# A helical minibinder against a GyrI-like protein

A glutamate on a strand of the target brought a negative charge to a site rich in tyrosines and aliphatic side chains. The target was a GyrI-like domain-containing protein from Bacillaceae. All structures and binding outcomes described here were computed, and none was tested by experiment.

Target sequence: MCQVVSRDFKVVAMKHQGRFEDYAVLVPQAAQQFLKRMPDFSGTEVTLYEPKLGETHIEGIFYVGILVEEKPESLPEEMEFLEIQQSYGMITGKGNEIGRLYSTIDEWIDKQGHKRELAGSYIIETYHPVENDVEMVEIFIPIHA

Starting binder: MVEKLKKDLEEEMKDLSPEIRKELEPILKKLMKQAEEALEENPGNKFIQFLIMLSFGRLFYNEMEELKKKQ

The two are predicted to dock like this:
């Protein structure tokens, strides 16, 4: 269920900023904006989240976009290309259990003795289409290699 | 859709103390109403609807975990 993986994520996405407590509203709104700009996109949907660094860190950066195979030759002004090569603690599960998934991977990372990479990195979620009424998410927590 | 999320979150609460559950019930009601309103504003896009459900589920779970720390 939980594992350590190395990934090279190539992402085309729109950058957003807001209070962590508002993300339940802001993230779906950001997804609407992305789909308006890329109505015919083909790729795995992804979100990237700046990790919360402490109690006084109330606002963060997040991205909504898609995974791509290679850097595009051109992008609309509102889009960015990101390439992130990193080690992660990874868990896969049903989207409706996401709070439990985060608790599980957090506990697993601690038990394995890995250190989280908090500054200059992103927590990554990838979303997988439902073929059998199961909506799946993969969660990638950045860790020190 | 919201009904299933609400039932799943109520299942998460069932092993908590009565005091914690009493504090969580108004929070659950508020968040499920907000999720329902967000879904009504976003008909016809399954990815956005999935993100709404996932985002409000996560928000409630975080509230639950914060209350457990105080108790």

That glutamate, E125, formed a salt bridge with R58 on the binder's third helix, which supplied most of the starting contacts. The binder's first helix reached target N96 and R100.

## The third helix and its preceding loop

The first candidate carried S55→A, at a third-helix serine resting against target A24. Following this mutation, the binder was predicted to bind more weakly. No reliable pose emerged, leaving the role of the lost hydroxyl unclear.

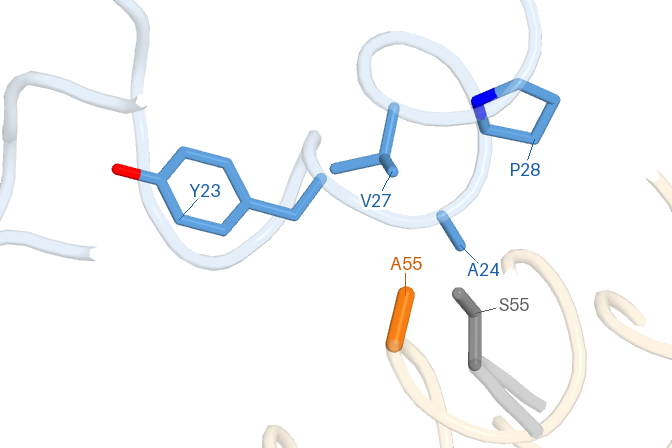
S55→A near target Y23, A24, V27 and P28, with the old side chain gray, the new one orange and target residues blue. Only one of the repeated predictions is pictured each time, with dashes for its possible hydrogen bonds; only those that persist from model to model count as bonds in the text.

One turn earlier, L51→Y replaced a leucine lying on target Y127. If this mutation were made, binding would probably be severely compromised. The binder could not be placed with confidence; perhaps the larger, more polar ring did not fit the leucine's space.

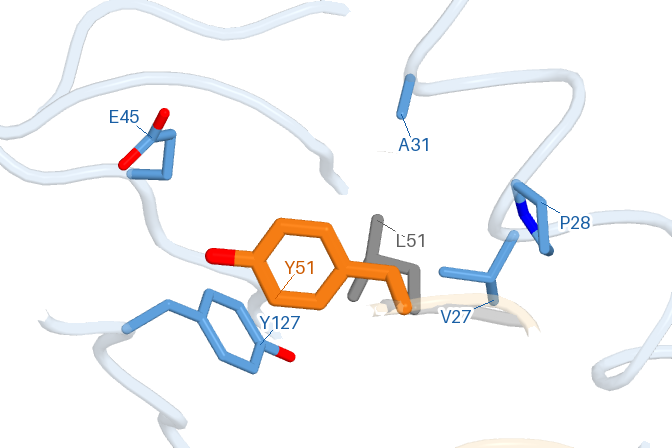
L51→Y, laid onto the earlier pose, with target V27, P28, A31, E45 and Y127.

In the binder's preceding loop, N45→V altered an asparagine that only grazed target L35. The computed call was that binding went down. No dependable pose was available to explain it, although asparagine can adopt loop conformations that valine tolerates poorly.

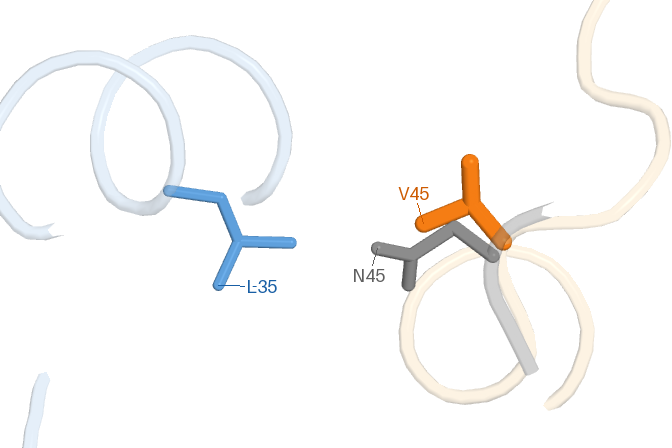
N45→V beside target L35.

The mutation L54→I rearranged a third-helix side chain that met target I98. Following it, the binder was predicted to bind more strongly, and this candidate became the current lead. Isoleucine kept I98 and added target G95, suggesting that branching nearer the backbone fitted this surface better. Elsewhere, binder K46 gained a salt bridge to target D133, and binder Y61 exchanged target R100 for S103.

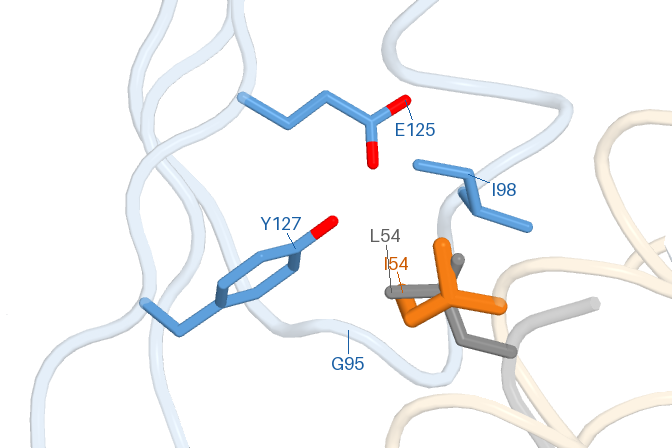
L54→I among target G95, I98, E125 and Y127.

## The surface around target A24 and E125

The next candidate introduced L59→Y, at a third-helix leucine touching target A24. With this mutation, binding would probably be compromised. The tyrosine lay against target E21 instead, apparently a poor exchange of a nonpolar partner for a charged one.

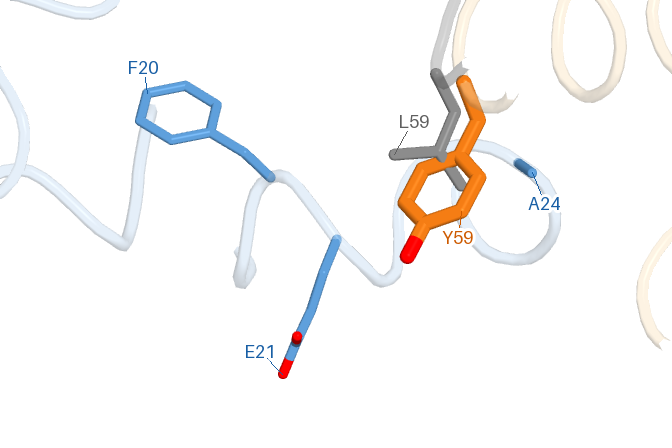
L59→Y near target F20, E21 and A24.

The mutation R58→A shortened the binder arginine that lay against target Y49 and Y102 and paired with E125. The prediction was that binding fell. Alanine merely brushed target I98, so the likely cost was the loss of both charge pairing and packing against the aromatic rings.

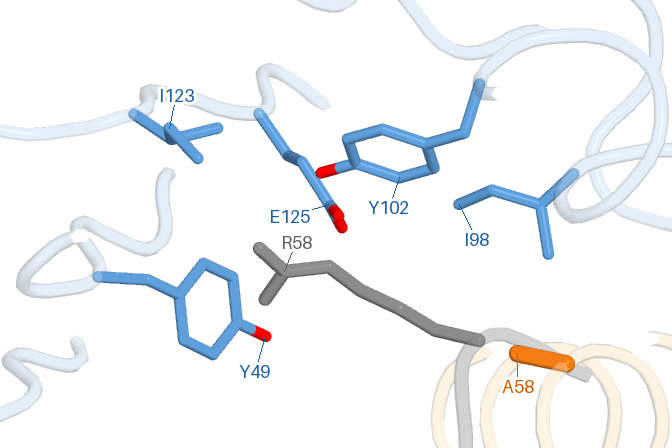
R58→A with target Y49, I98, Y102 and E125.

In the current lead, S55 touched target A24 and P28, and S55→F put a ring in its place. Following this mutation, modelled binding was weaker. Phenylalanine reached target Y23, A24, V27 and Y49, but binder E12 lost its packing against target R100, as did binder Y61 against target S103. The added bulk may have disturbed the seating of the helices.

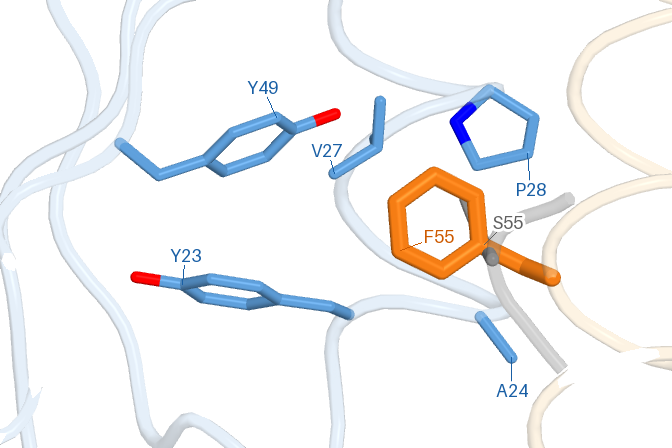
S55→F among target Y23, A24, V27, P28 and Y49.

Next, S55→A trimmed the same serine beside target A24 and P28, now with binder I54 present. If it were made here, binding would probably suffer. Alanine retained only A24. Since both smaller and larger nonpolar replacements fared worse, the position seemed to prefer a small polar group.

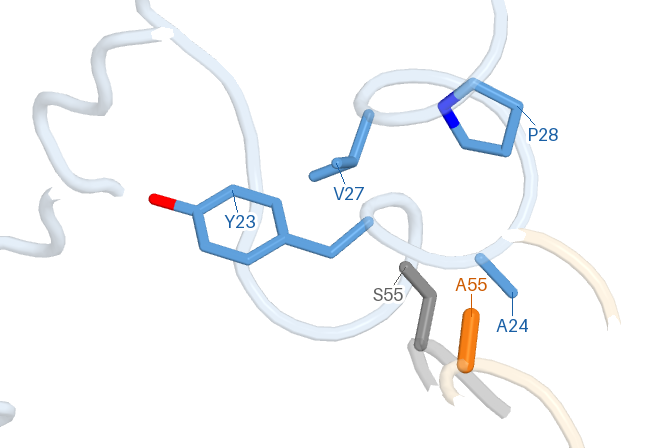
S55→A beside target Y23, A24, V27 and P28.

## The patch around target A31

Near the start of the third helix, I48→S replaced an isoleucine nestled against target A31, Q32 and L35. The computed call was a steep fall in binding. No trustworthy pose remained, plausibly because serine was too short and polar to cover this largely hydrophobic patch.

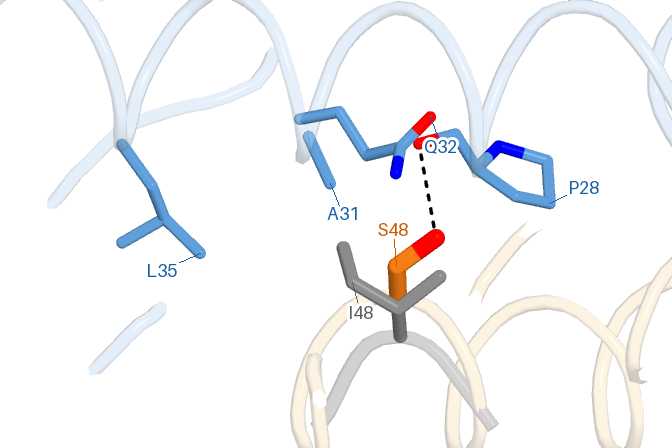
I48→S with target P28, A31, Q32 and L35.

## The first helix and target R100

On the binder's first helix, E11→Q neutralized a glutamate in glancing contact with target R100. Following this mutation, the binder was expected to bind about as strongly as before, and the current lead was kept. Glutamine found no lasting partner, suggesting that this charge contributed little.

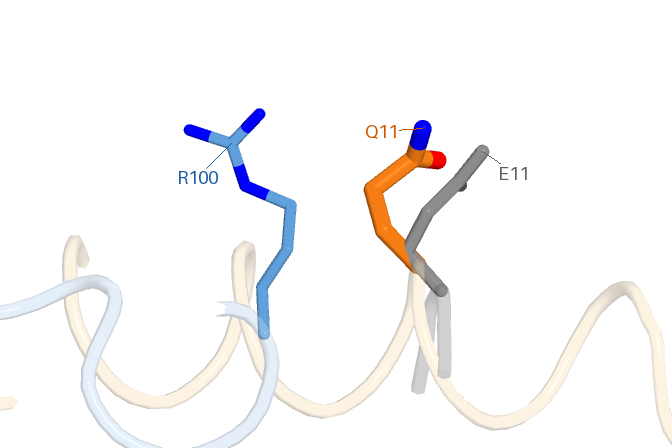
E11→Q near target R100.

The neighboring mutation, E12→Q, changed a glutamate that lay against target G99 and R100 and hydrogen-bonded to S103 and the R100 backbone. If it were made, binding would probably be greatly improved, and the candidate became the current lead, carrying I54 and Q12. Glutamine gave up the S103 bond but bonded to the backbones of both G99 and R100. An amide can donate as well as accept hydrogen bonds and is cheaper to desolvate than a carboxylate, which may explain the gain. Binder L5 and M53 also picked up target N96 and G95, respectively.

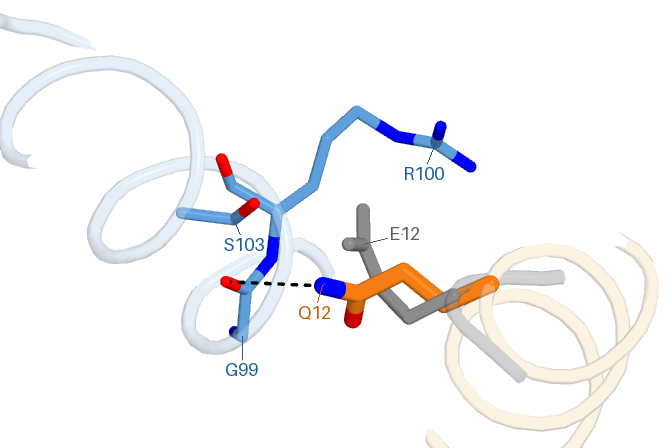
E12→Q with target G99, R100 and S103.

One turn away, D8→E lengthened a binder aspartate that formed a salt bridge with target R100 while sitting against the like-charged E97. The prediction was that binding dropped sharply. Glutamate kept those contacts and added target N96, but binder Q12 lost both backbone hydrogen bonds. The extra methylene probably nudged the first helix out of alignment.

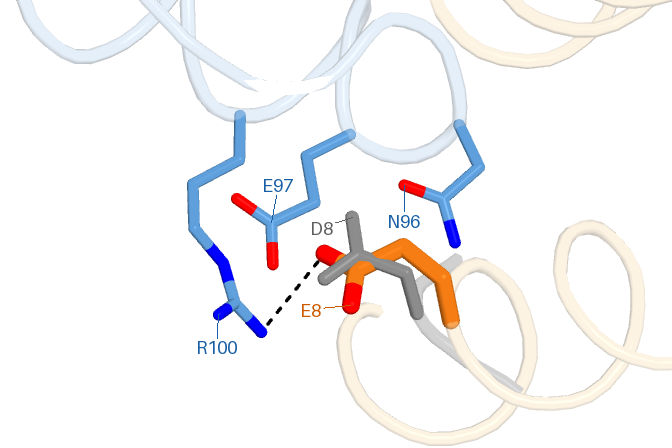
D8→E beside target N96, E97 and R100.

## The central helix face and its margins

Back on the third helix, R58→V replaced the arginine, which now hydrogen-bonded to target Y49 while still contacting Y102 and pairing with E125. Following this mutation, the binder was predicted to bind far more weakly. Valine touched target Y23 and Y49, the pose shifted, and binder K4 and L5 left target N96. Like alanine, valine seemingly lacked the reach and charge this site favored.

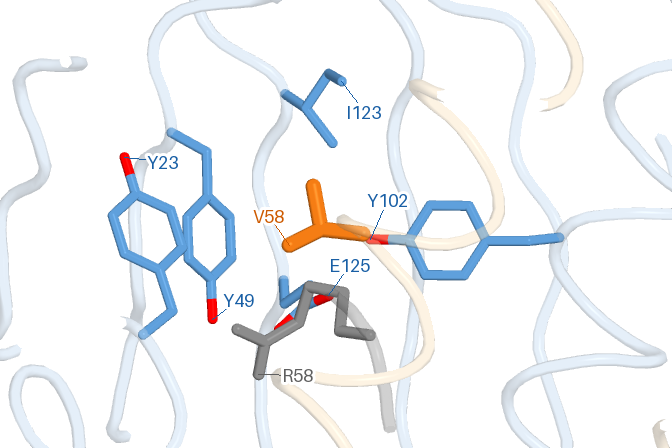
R58→V, with the old binder laid onto the new pose, near target Y23, Y49, Y102 and E125.

The mutation S55→A then returned in the Q12 background, where the serine rested on target A24. With it, binding would probably be badly compromised. Alanine kept that contact, yet binder Q12 lost both backbone bonds and binder M53 lost target G95. The local contacts did not explain so large an effect, though the hydroxyl may have helped position the helix.

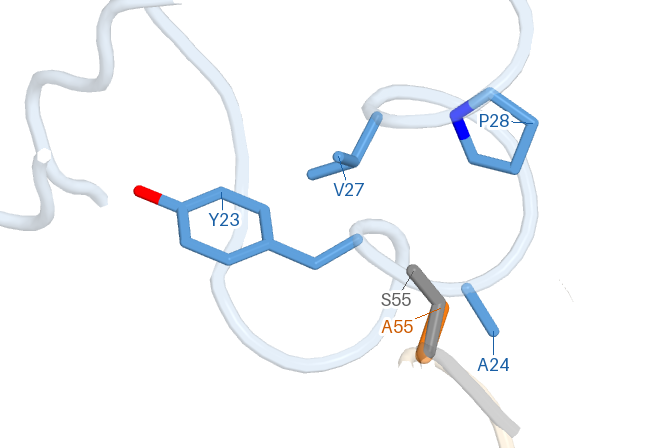
S55→A with target Y23, A24, V27 and P28.

Also on the third helix, M53→V shortened a methionine spanning target loop residues G95 and N96. The computed call was that binding went down. Valine held only N96, and the return of the salt bridge from binder K46 to target D133 did not compensate. Methionine's flexible length probably suited the loop better.

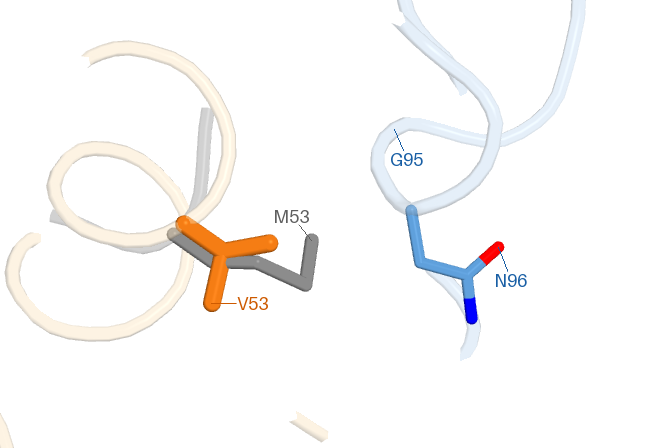
M53→V beside target G95 and N96.

On the binder's second helix, A38→F enlarged an alanine with no persistent target contact. Following this mutation, predicted binding was weaker. The ring reached target V25 and P28, but binder Q12 lost its bond to the target G99 backbone, suggesting that new packing on one side disturbed the other.

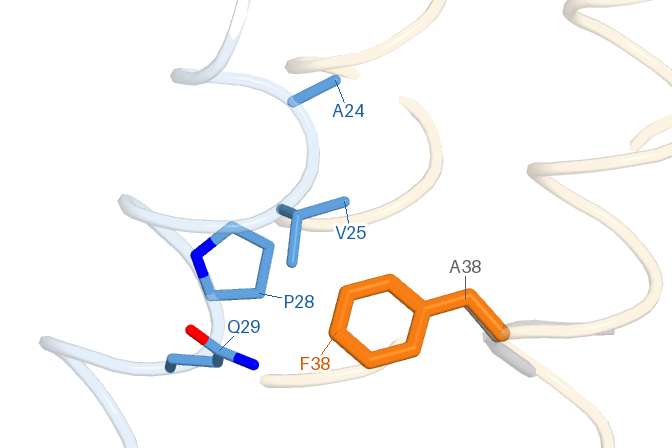
A38→F near target A24, V25, P28 and Q29.

## The interface as a whole

The best design combined L54→I and E12→Q. It had a confidently modelled interface and was predicted to bind far better than the starting binder.

Final binder: MVEKLKKDLEEQMKDLSPEIRKELEPILKKLMKQAEEALEENPGNKFIQFLIMISFGRLFYNEMEELKKKQ

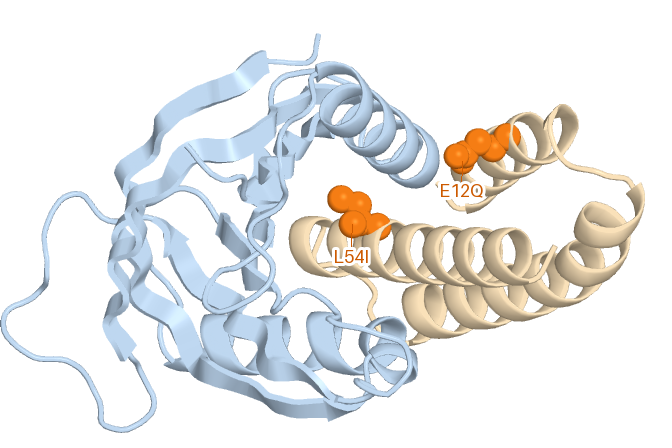
The final complex, with the target pale blue, the binder pale orange and the mutated side chains Q12 and I54 as orange spheres.

The predictions favored a binder helix with closely fitted hydrophobic side chains: isoleucine at 48 against target A31 and L35, leucine at 51 against Y127, methionine at 53 across G95 and N96, and isoleucine at 54 against G95 and I98. Binder F47 and F50 also met target Y127, but were never varied. Among the binder's polar positions, the predictions favored a long, positive arginine at 58 for target E125, a small serine at 55, a short aspartate at 8, and a neutral glutamine at 12 for the target backbone at G99 and R100.

They disfavored shortening binder positions 48, 53 or 58, removing the hydroxyl at 55, and placing aromatic rings at 38, 51, 55 or 59. Extra local contact brought no predicted benefit when it came at the expense of the hydrogen bonds from binder Q12 to the target backbone.